Self-study on a nanobody and the strand-and-loop face it covers

The surface in question is a patch of strands and loops on a CENP-V/GFA domain-containing protein from Vibrio; the chain used here may be one domain of it. The patch is chemically mixed. Nonpolar and aromatic side chains lie close to several acidic ones, with a histidine and a lysine among them. The binder is a nanobody, a single antibody domain that reaches its target mostly through three loops, the CDRs, held on a framework.

Nothing below comes from the lab: the structures are computed, and so are the outcomes, each judged by how favorably a structure prediction model rates the interface. Whether any of these designs really binds is unknown.

Target sequence: MANTGKCLCGNVSLTVESVTGEVLACHCQSCRRWASGAFMPFNAGESIALDGVDSIKIHQSSDHGERAFCSNCGSSLYFFYKPDSTYMVSTGLFEDTSSFSLTKQIFTEEKPSFYELS
Starting nanobody sequence: EVQLVESGGGLVQPGGSLRLSCAASGVTSSNSVMGWFRQAPGKGREFVATHKKTKKKERTNYADSVKGRFTISRDNAGNSVYLQMNSLRAEDTAVYYCLFLDLEDGFVTDEDLYWGQGTQVTVSS

This is the structural model for those sequences.
């Protein structure tokens, strides 16, 4: 299903209401520690549907954000930004990426010089 | 530049009520979140409630610990936000910080987030 993604081991499935296709790359240090590169989510809005919740762990990475991941395989699932109540969902969970387009890069002042995104 | 002024904090007994107010000035965005976080001694800032207003929608969100007791509201111009706090408990004791989040860019970070100076709420017998 185009609106459903899975973690690497398949224990967690994540379904979004709609996919806008706009992908963001975040170069901040927290995202790079988590993803070993830019974290590239899309904005899934204020609600998501989860299956396999026993395999989900949530880390409070700051006062303003939570990072969810699969406890079995470590796959990043989403960053939840509390002030906006918004799920930023990992694009890596989805097999069909044909609608995704990288439209914005943030924290580029924190981007290490060894890589570039165009 | 956005500036926020909170008021309405104070000392209240358990079971009592308070109403917090926050006025924003310097606002240029028509899409924004206003709301409240709180910080108890020795802890980080904790989400309390938000009111999101955009062209398409208005939405409120509450922390589970305050649902049913606290009500957030926002004036018609969207530059002032209020928090009605009922059935207060000792664990609600904190400095309450007003926030403003500018949503004009569509992808937001803490760089779009503005804080007030805070107002003390103390719940004790």
């Amino acid at each position: 299903m185009a609106n459903t993604g899975k973690c690497l081991c398949g224990n967690v499935s994540l379904t979004v209401e709609s996919v806008t296709g706009e992908v963001l790359a975040c170069h901040c240090q927290s995202c790079r520690r988590w993803a070993s590169g830019a974290f590239m989510p899309f904005n899934a809005g204020e609600s998501i549907a989860l299956d396999g919740v026993d395999s989900i762990k949530i880390h409070q990475s700051s006062d303003h954000g939570e990072r969810a991941f699969c406890s079995n395989c470590g796959s990043s699932l989403y960053f939840f930004y509390k002030p906006d109540s918004t799920y930023m969902v990992s694009t890596g969970l989805f097999e069909d990426t044909s609608s995704f387009s990288l439209t914005k890069q943030i924290f580029t002042e924190e981007k290490p010089s060894f890589y570039e995104l165009s | 530049e956005v500036q926020l002024v909170e008021s309405g904090g104070g000392l209240v007994q358990p079971g009592g009520s308070l109403r917090l107010s926050c006025a924003a000035s310097g606002v240029t965005s028509s899409n924004s979140v206003m709301g409240w976080f709180r910080q108890a001694p020795g802890k980080g800032r904790e989400f309390v409630a938000t009111h999101k207003k955009t062209k398409k929608k208005e939405r409120t969100n509450y922390a589970d610990s305050v649902k049913g007791r606290f009500t957030i509201s926002r004036d018609n111009a969207g530059n002032s936000v209020y928090l009605q706090m009922n059935s207060l408990r000792a664990e609600d004791t904190a400095v309450y910080y007003c926030l403003f989040l500018d949503l004009e860019d569509g992808f937001v970070t803490d760089e779009d987030l503005y804080w007030g100076q805070g107002t003390q709420v103390t719940v004790s017998s």

Residues are numbered sequentially along each chain, not by an antibody scheme. In the starting model, CDR3 does much of the work. The binder's Leu101 rests against the target's Tyr81, Pro83 and Asp84; its Phe107 sits among Glu22, Leu24, Met88 and Lys104; and its Asp110 hydrogen-bonds to His64 and Tyr81. From CDR2, Lys52, Lys57 and Arg59 form salt bridges with the target's Glu46, and Lys52 also pairs with Asp84. This design is the first baseline. Each mutant below is compared with the baseline of its moment, and replaces it only if predicted to be better.

What happens when four residues change together: Val33Leu in CDR1, plus Leu101Ile + Asp105Asn + Asp110Leu in CDR3?
Prediction: this mutant falls far behind, and the baseline stays. In the baseline, Leu101 and Asp110 hold the contacts described above, while Val33 only grazes Pro83 and Asp84 and Asp105 only grazes Lys104. The mutant has no reliable modelled placement, so its new contacts can't be read. Losing the acid at 110 may contribute, but nothing here separates the four edits.

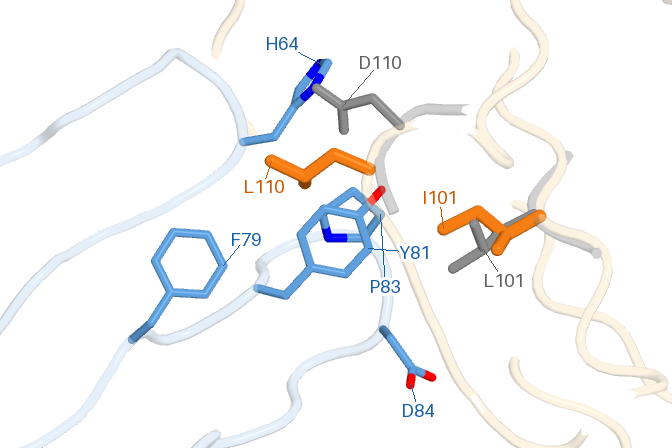
Asp110Leu and Leu101Ile, with the variant laid onto the earlier design's pose: old side chains gray, new ones orange, and the target's His64, Phe79, Tyr81, Pro83 and Asp84 blue. Throughout, dashed lines are the polar contacts of just the one model drawn; only those that persist from model to model count as bonds in the text.

Another foursome spans the same two loops: Val33Ile + Leu101Lys + Asp105Ile + Gly106Asp. Better or worse?
Prediction: it is a poorer predicted binder, and the baseline is kept. Lys101 keeps only a faint touch on Tyr81 and loses Pro83 and Asp84. Ile33 now rests on Asp84, Asp106 lies against Lys104, and Ile105 has no steady partner. The whole binder shifts: Arg45 gains a salt bridge with Asp63 and Thr50 reaches Pro83, but Lys52 loses its salt bridge with Glu46. A charged lysine probably replaces leucine's nonpolar contact poorly, though the edits can't be judged singly.

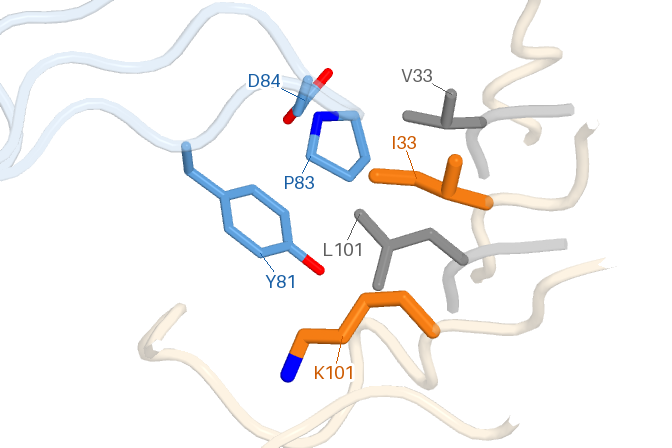
Leu101Lys and Val33Ile, shown with the target's Tyr81, Pro83 and Asp84.

Asp110, in CDR3, bonds to His64 and Tyr81 through its side chain, and to Tyr81 through its backbone too. What does Asp110Met do on its own?
Prediction: it is expected to bind more weakly, so the baseline stands. Met110 gains plenty of touching surface, against His64, Phe79, Tyr81 and the target's Phe107, but all of the hydrogen bonds at this position disappear. The likely reason is that a nonpolar side chain can't replace the polar bonds of an acid, however much surface it covers.

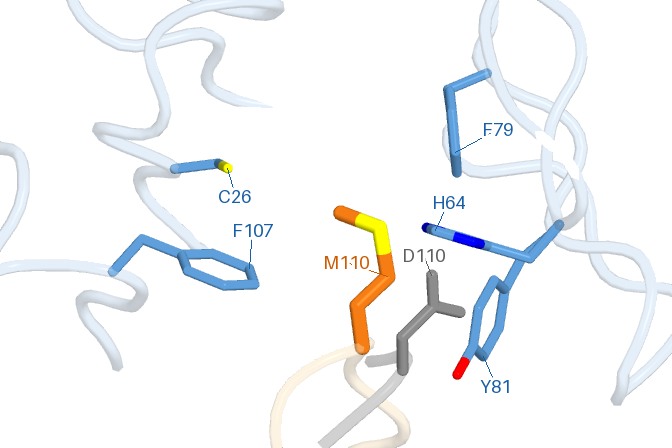
Asp110Met, shown with the target's Cys26, His64, Phe79, Tyr81 and Phe107.

Asp105, also in CDR3, sits near the target's Lys104. What if it becomes a small, uncharged residue, Asp105Ser?
Prediction: there is hardly any difference, and the baseline is unchanged. Aspartate touches Lys104 only lightly in this model, and serine does the same. Nearby, the backbone of the binder's Phe107 gains a hydrogen bond to Lys104. With so little contact at stake, a small effect is unsurprising.

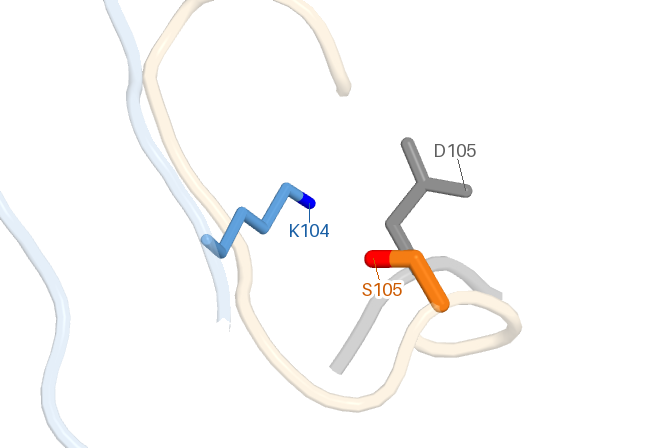
Asp105Ser, shown with the target's Lys104.

Next to Phe107 in CDR3 is Val108, which rests on the target's Tyr81 and Asp84. How does Val108Pro fare?
Prediction: it comes out ahead, and becomes the new baseline. Pro108 keeps both of valine's contacts, so the gain isn't in its own partners. Around it, the binder's Phe107 adds Val23, while Thr109 and Glu111 both reach Ile106; Thr109 gives up the target's Phe107. Proline is the stiffest residue, and it may help hold the loop in a suitable shape, but that is an inference.

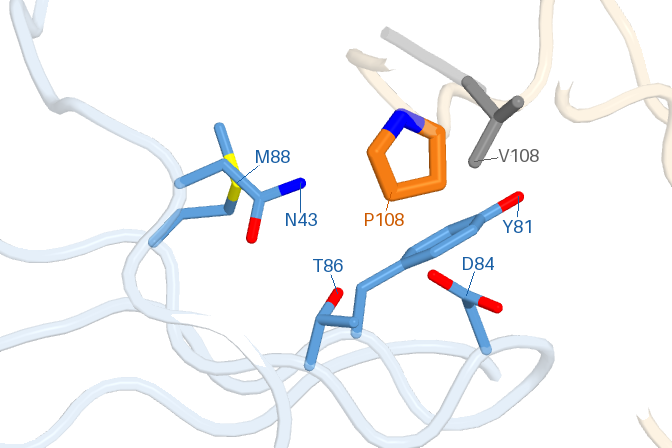
Val108Pro, shown with the target's Asn43, Tyr81, Asp84, Thr86 and Met88.

Leu103 lies in CDR3 at the edge of the contact, just grazing the target's Asp84. Does Leu103His, which brings a polar ring, change the picture?
Prediction: the mutant is about level with the baseline, which remains. His103 now hydrogen-bonds to Asp84 and lies against it. At the same time Lys57 loses its salt bridge with Glu46, and Glu111 loses Ile106. The local gain may be offset by these losses elsewhere.

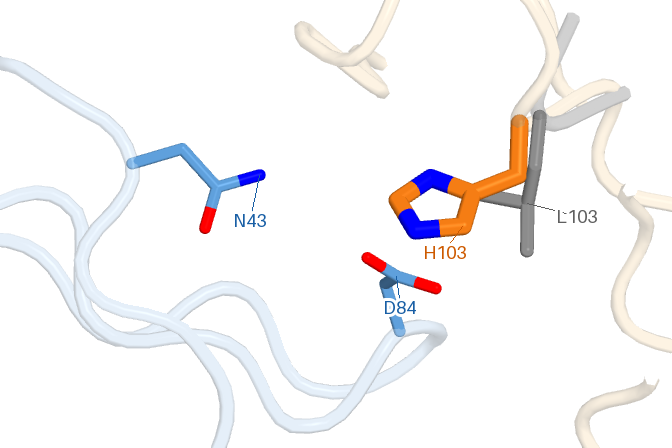
Leu103His, shown with the target's Asn43 and Asp84.

Position 108 now holds proline. What does a branched, nonpolar residue do there, as in Pro108Ile?
Prediction: it is a poorer predicted binder, and proline stays in the baseline. Ile108 still rests on Tyr81 and Asp84, yet the neighbors suffer: Phe107 loses Met88, and the backbones of Thr109 and Asp110 both lose their hydrogen bonds to Tyr81. Since the direct contacts survive, the loop's shape, which proline restricts, may be what matters.

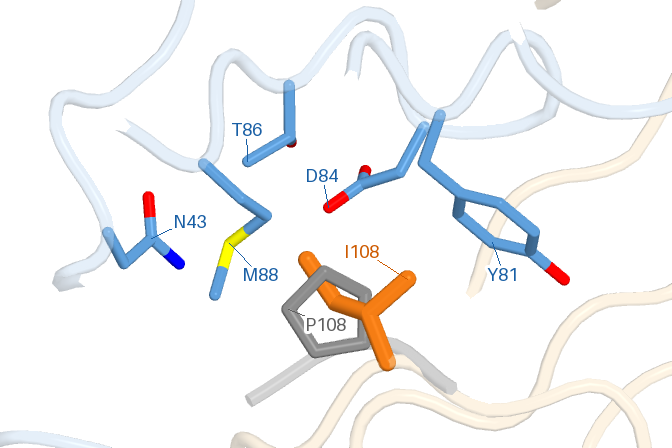
Pro108Ile, shown with the target's Asn43, Tyr81, Asp84, Thr86 and Met88.

Leu101, near the start of CDR3, lies against Tyr81, Pro83 and Asp84. Can a larger aromatic residue take over, as in Leu101Tyr?
Prediction: this mutant is far behind, and the baseline holds. The model gives no trustworthy placement for it, so none of tyrosine's contacts can be described. Tyrosine is bulkier than leucine and may not fit the same space, but the contacts can't confirm it.

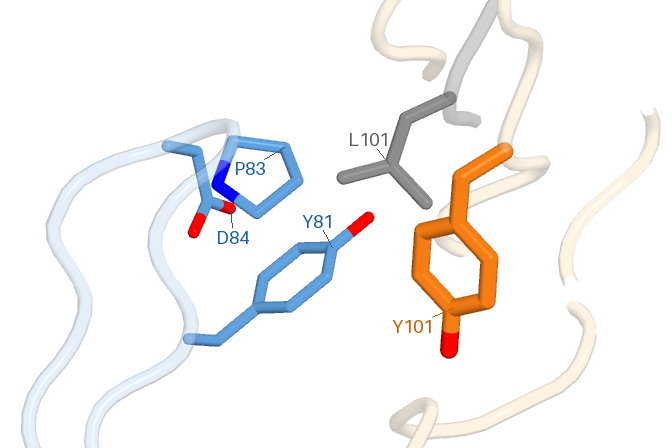
Leu101Tyr, shown with the target's Tyr81, Pro83 and Asp84.

Asp112, toward the end of CDR3, touches the target's Lys104 only lightly. What follows from lengthening the acid by one carbon, Asp112Glu?
Prediction: next to nothing changes, and the baseline is kept. Glu112 has no steady partner on the target, and Asn61, in the framework, loses a hydrogen bond to Ser85. The charge is the same and the original contact was slight, which fits the small effect.

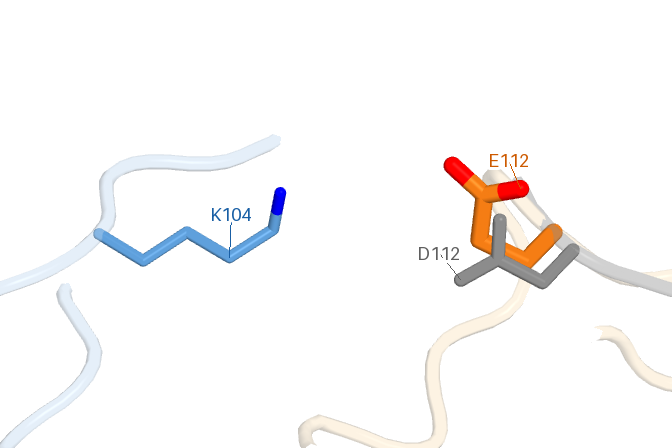
Asp112Glu, shown with the target's Lys104.

The binder's Phe107 fills a spot in CDR3 among the target's Glu22, Val23, Leu24, Met88 and Lys104. Must it be aromatic? Consider Phe107Met.
Prediction: the two are roughly equal, and the baseline stays as it is. Met107 keeps Glu22, Val23 and Leu24 but leaves Met88; its backbone gains a hydrogen bond to Lys104 as the side chain's contact there goes. Elsewhere, Asn61 loses Ser85 and Pro108 loses Tyr81. Methionine is long and nonpolar, which may let it stand in for most of the ring.

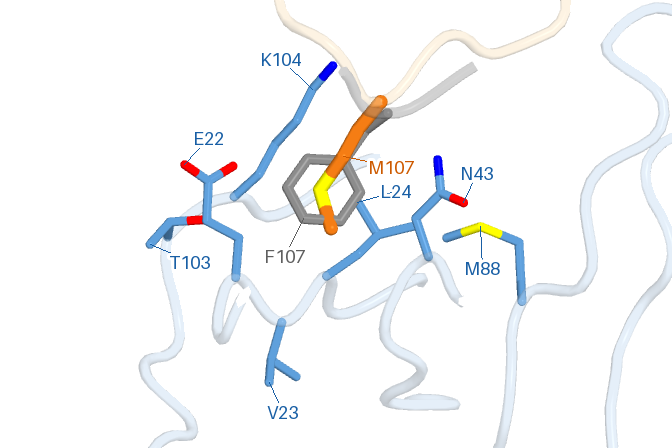
Phe107Met, shown with the target's Glu22, Val23, Leu24, Asn43, Met88, Thr103 and Lys104.

Back to Asp110 in CDR3, the residue bonded to His64 and Tyr81. What if its charge is reversed, Asp110Lys?
Prediction: the mutant is far worse, and the baseline is untouched. No dependable placement comes out of the model, so lysine's contacts can't be listed. What is certain is that a negative side chain has become a longer, positive one, which is unlikely to reproduce aspartate's bonds to His64 and Tyr81.

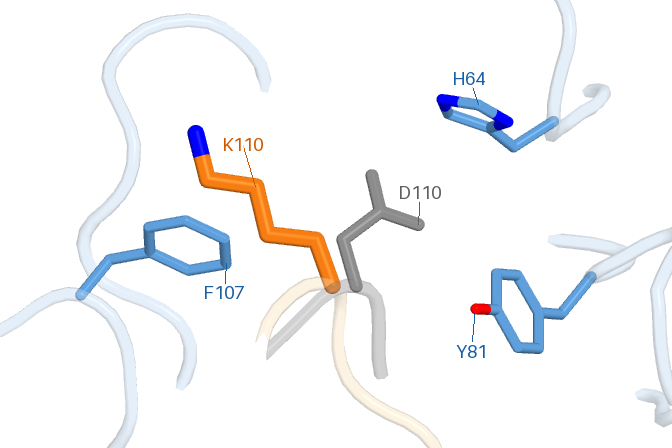
Asp110Lys, shown with the target's His64, Tyr81 and Phe107.

Position 103 of CDR3 still holds leucine, with its light touch on Asp84. What does its close relative isoleucine do, in Leu103Ile?
Prediction: it is a better predicted binder, and becomes the new baseline. The contacts don't explain why. Ile103 touches Asp84 as lightly as leucine did, while Pro108 loses Tyr81 and Glu111 loses Ile106.

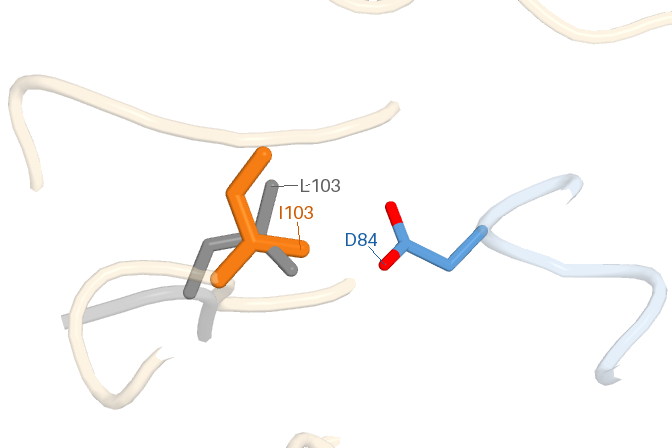
Leu103Ile, shown with the target's Asp84.

Now four edits at once: Lys56Glu + Lys57Gly in CDR2, and Asp105Ser + Gly106Leu in CDR3. In the current baseline neither lysine has a steady partner. What is the result?
Prediction: the mutant moves ahead, and all four edits enter the baseline. Glu56 and Gly57 remain without partners. Ser105 gives up the salt bridge that Asp105 now makes with Lys104, keeping a faint touch. Leu106 adds contact with Glu22, and its backbone keeps glycine's hydrogen bond to Asn43. Elsewhere, Asn61 gains a hydrogen bond to Glu46 and Pro108 loses some contact with Asp84. Leu106 offers the clearest new direct contact, but the gain can't be assigned to any one edit.

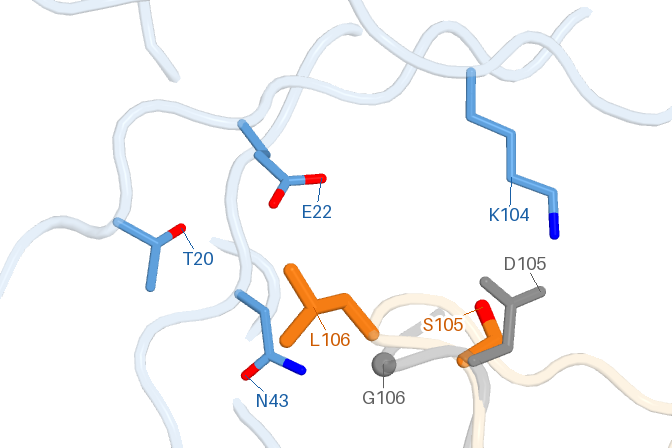
Gly106Leu and Asp105Ser, shown with the target's Thr20, Glu22, Asn43 and Lys104.

Phe107 of the binder still sits among Glu22, Val23, Leu24, Met88 and Lys104. What does a long, positive side chain do there, Phe107Arg?
Prediction: it is far behind, and phenylalanine stays in the baseline. Arg107 loses all five partners and lies instead against the target's Ile106 and Phe107. The binder shifts as a whole. Arg45 gains a salt bridge with Asp63, but Lys52 loses its bond to the backbone of Asp84, and Asn61 loses Glu46. A charged group is probably a poor replacement for a nonpolar ring here.

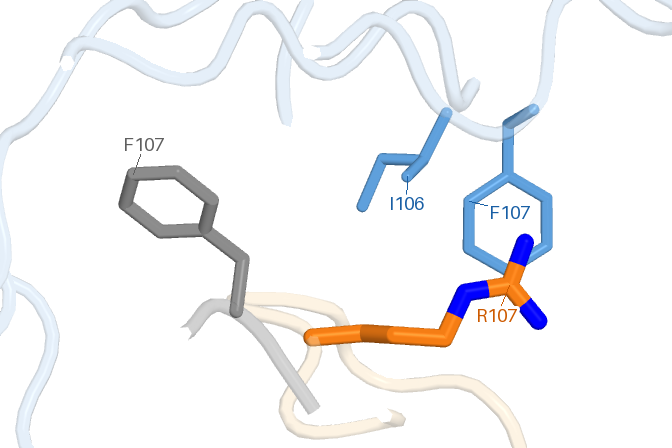
Phe107Arg, with the old binder laid onto the new pose, shown with the target's Ile106 and Phe107.

The target's Asp84 is acidic and lies near the binder's Pro108, which now touches it and Tyr81 only lightly. Does Pro108Arg exploit that charge?
Prediction: the mutant is much the poorer predicted binder, and the baseline remains. Arg108 does form a salt bridge with Asp84, and it also lies against Tyr81, Thr86 and Met88. Yet Lys52 loses its bond to the backbone of Asp84, Asn61 loses Glu46, and Leu101 loses Pro83. The new contacts may come at the expense of established ones, though that hardly accounts for so large a drop.

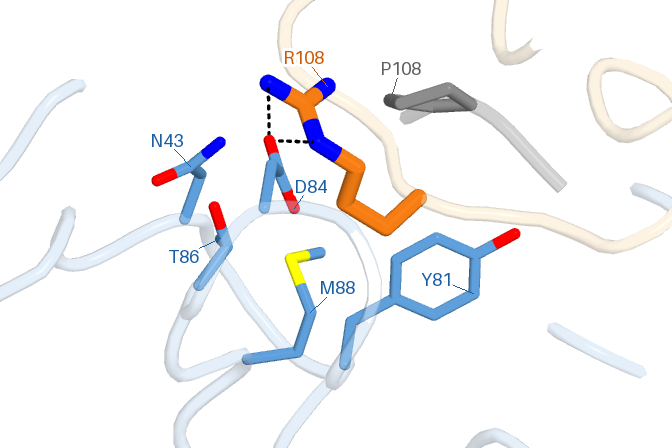
Pro108Arg, shown with the target's Asn43, Tyr81, Asp84, Thr86 and Met88.

Suppose CDR3 is remodelled at four places: Phe107Pro + Pro108Leu + Asp110Phe + Leu113Trp. What then?
Prediction: the result is far worse, and the baseline is kept. The edits replace Phe107 with its five partners, Pro108 with its light touches, Asp110 with its bonds to His64 and Tyr81, and Leu113 with its contact to Pro83. With no reliable placement, the new contacts are unknown. Loss of the ring at 107 and the acid at 110 may both matter, but the edits aren't separated.

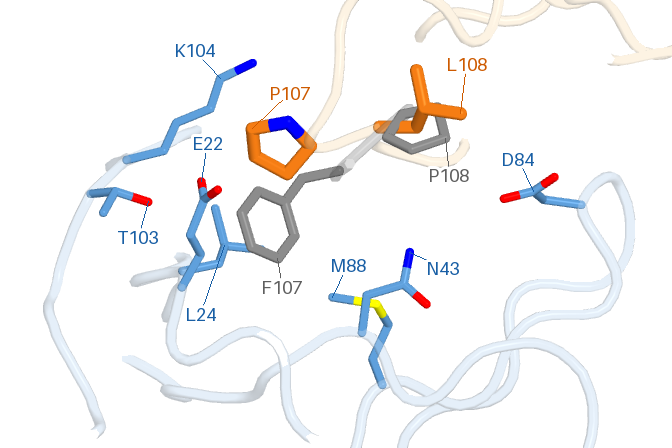
Phe107Pro and Pro108Leu, with the variant laid onto the earlier design's pose, shown with the target's Glu22, Leu24, Asn43, Asp84, Met88, Thr103 and Lys104.

One more look at the binder's Phe107, this time with a smaller nonpolar residue: Phe107Leu. Is being nonpolar enough?
Prediction: it is expected to bind more weakly, and the baseline doesn't change. Leu107 keeps Glu22, Val23, Leu24 and Lys104 and loses Met88, while Asp112 gains a salt bridge with Lys104. Methionine also lost Met88 at little cost, in an earlier baseline, so that contact alone isn't the explanation. Leucine's smaller size may be, as it fills less space than either phenylalanine or methionine.

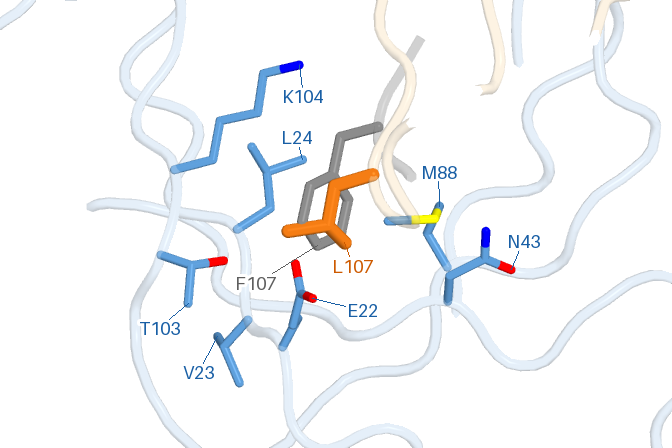
Phe107Leu, shown with the target's Glu22, Val23, Leu24, Asn43, Met88, Thr103 and Lys104.

The best design overall is therefore the baseline set by the CDR2 and CDR3 foursome. It carries Lys56Glu + Lys57Gly + Leu103Ile + Asp105Ser + Gly106Leu + Val108Pro, and is predicted to be far better than the starting design.

Final nanobody sequence: EVQLVESGGGLVQPGGSLRLSCAASGVTSSNSVMGWFRQAPGKGREFVATHKKTKEGERTNYADSVKGRFTISRDNAGNSVYLQMNSLRAEDTAVYYCLFLDIESLFPTDEDLYWGQGTQVTVSS

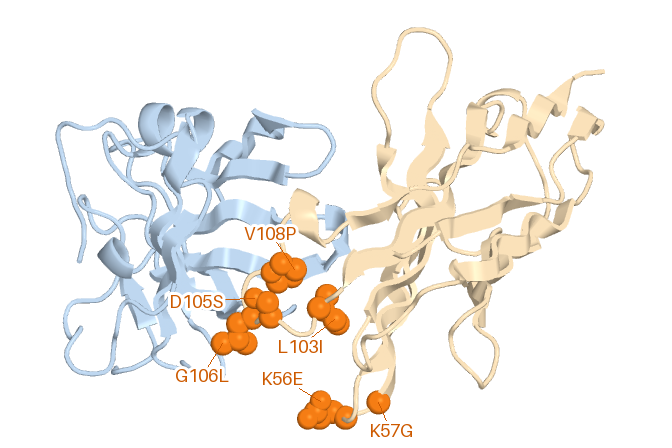
The whole final complex, target pale blue and binder pale orange, with the side chains that differ from the start as orange spheres.

What does this target want from a binder? The predictions favor a CDR3 with a few well-matched anchors. At 107, they favor a large nonpolar side chain among Glu22, Val23, Leu24, Met88 and Lys104: phenylalanine does well, methionine about as well when tried, leucine less so, and arginine very badly. At 110, they favor aspartate, bonded to His64 and Tyr81. Methionine and lysine each do worse alone, and leucine and phenylalanine appear only in foursomes that fail. At 101, leucine is the safe choice beside Tyr81, Pro83 and Asp84; tyrosine fails alone, while lysine and isoleucine were tried only in company.

At 108, proline is preferred over valine, isoleucine and arginine, perhaps for its stiffness. At 103, isoleucine is favored for reasons the contacts don't show. Positions 105 and 112 tolerate modest change, judging by serine and glutamate. Leucine at 106 looks promising beside Glu22, but it was tested only together with other edits.

The basic residues Lys52 and Arg59 face the target's acidic Glu46, and Lys52 also faces Asp84. That pairing makes chemical sense and is worth keeping, though neither residue was varied. What the predictions advise against is putting a charge where the ring of Phe107 sits, trading Asp110 for a nonpolar or positive residue, or chasing one new salt bridge, as at 108, at the cost of the contacts around it.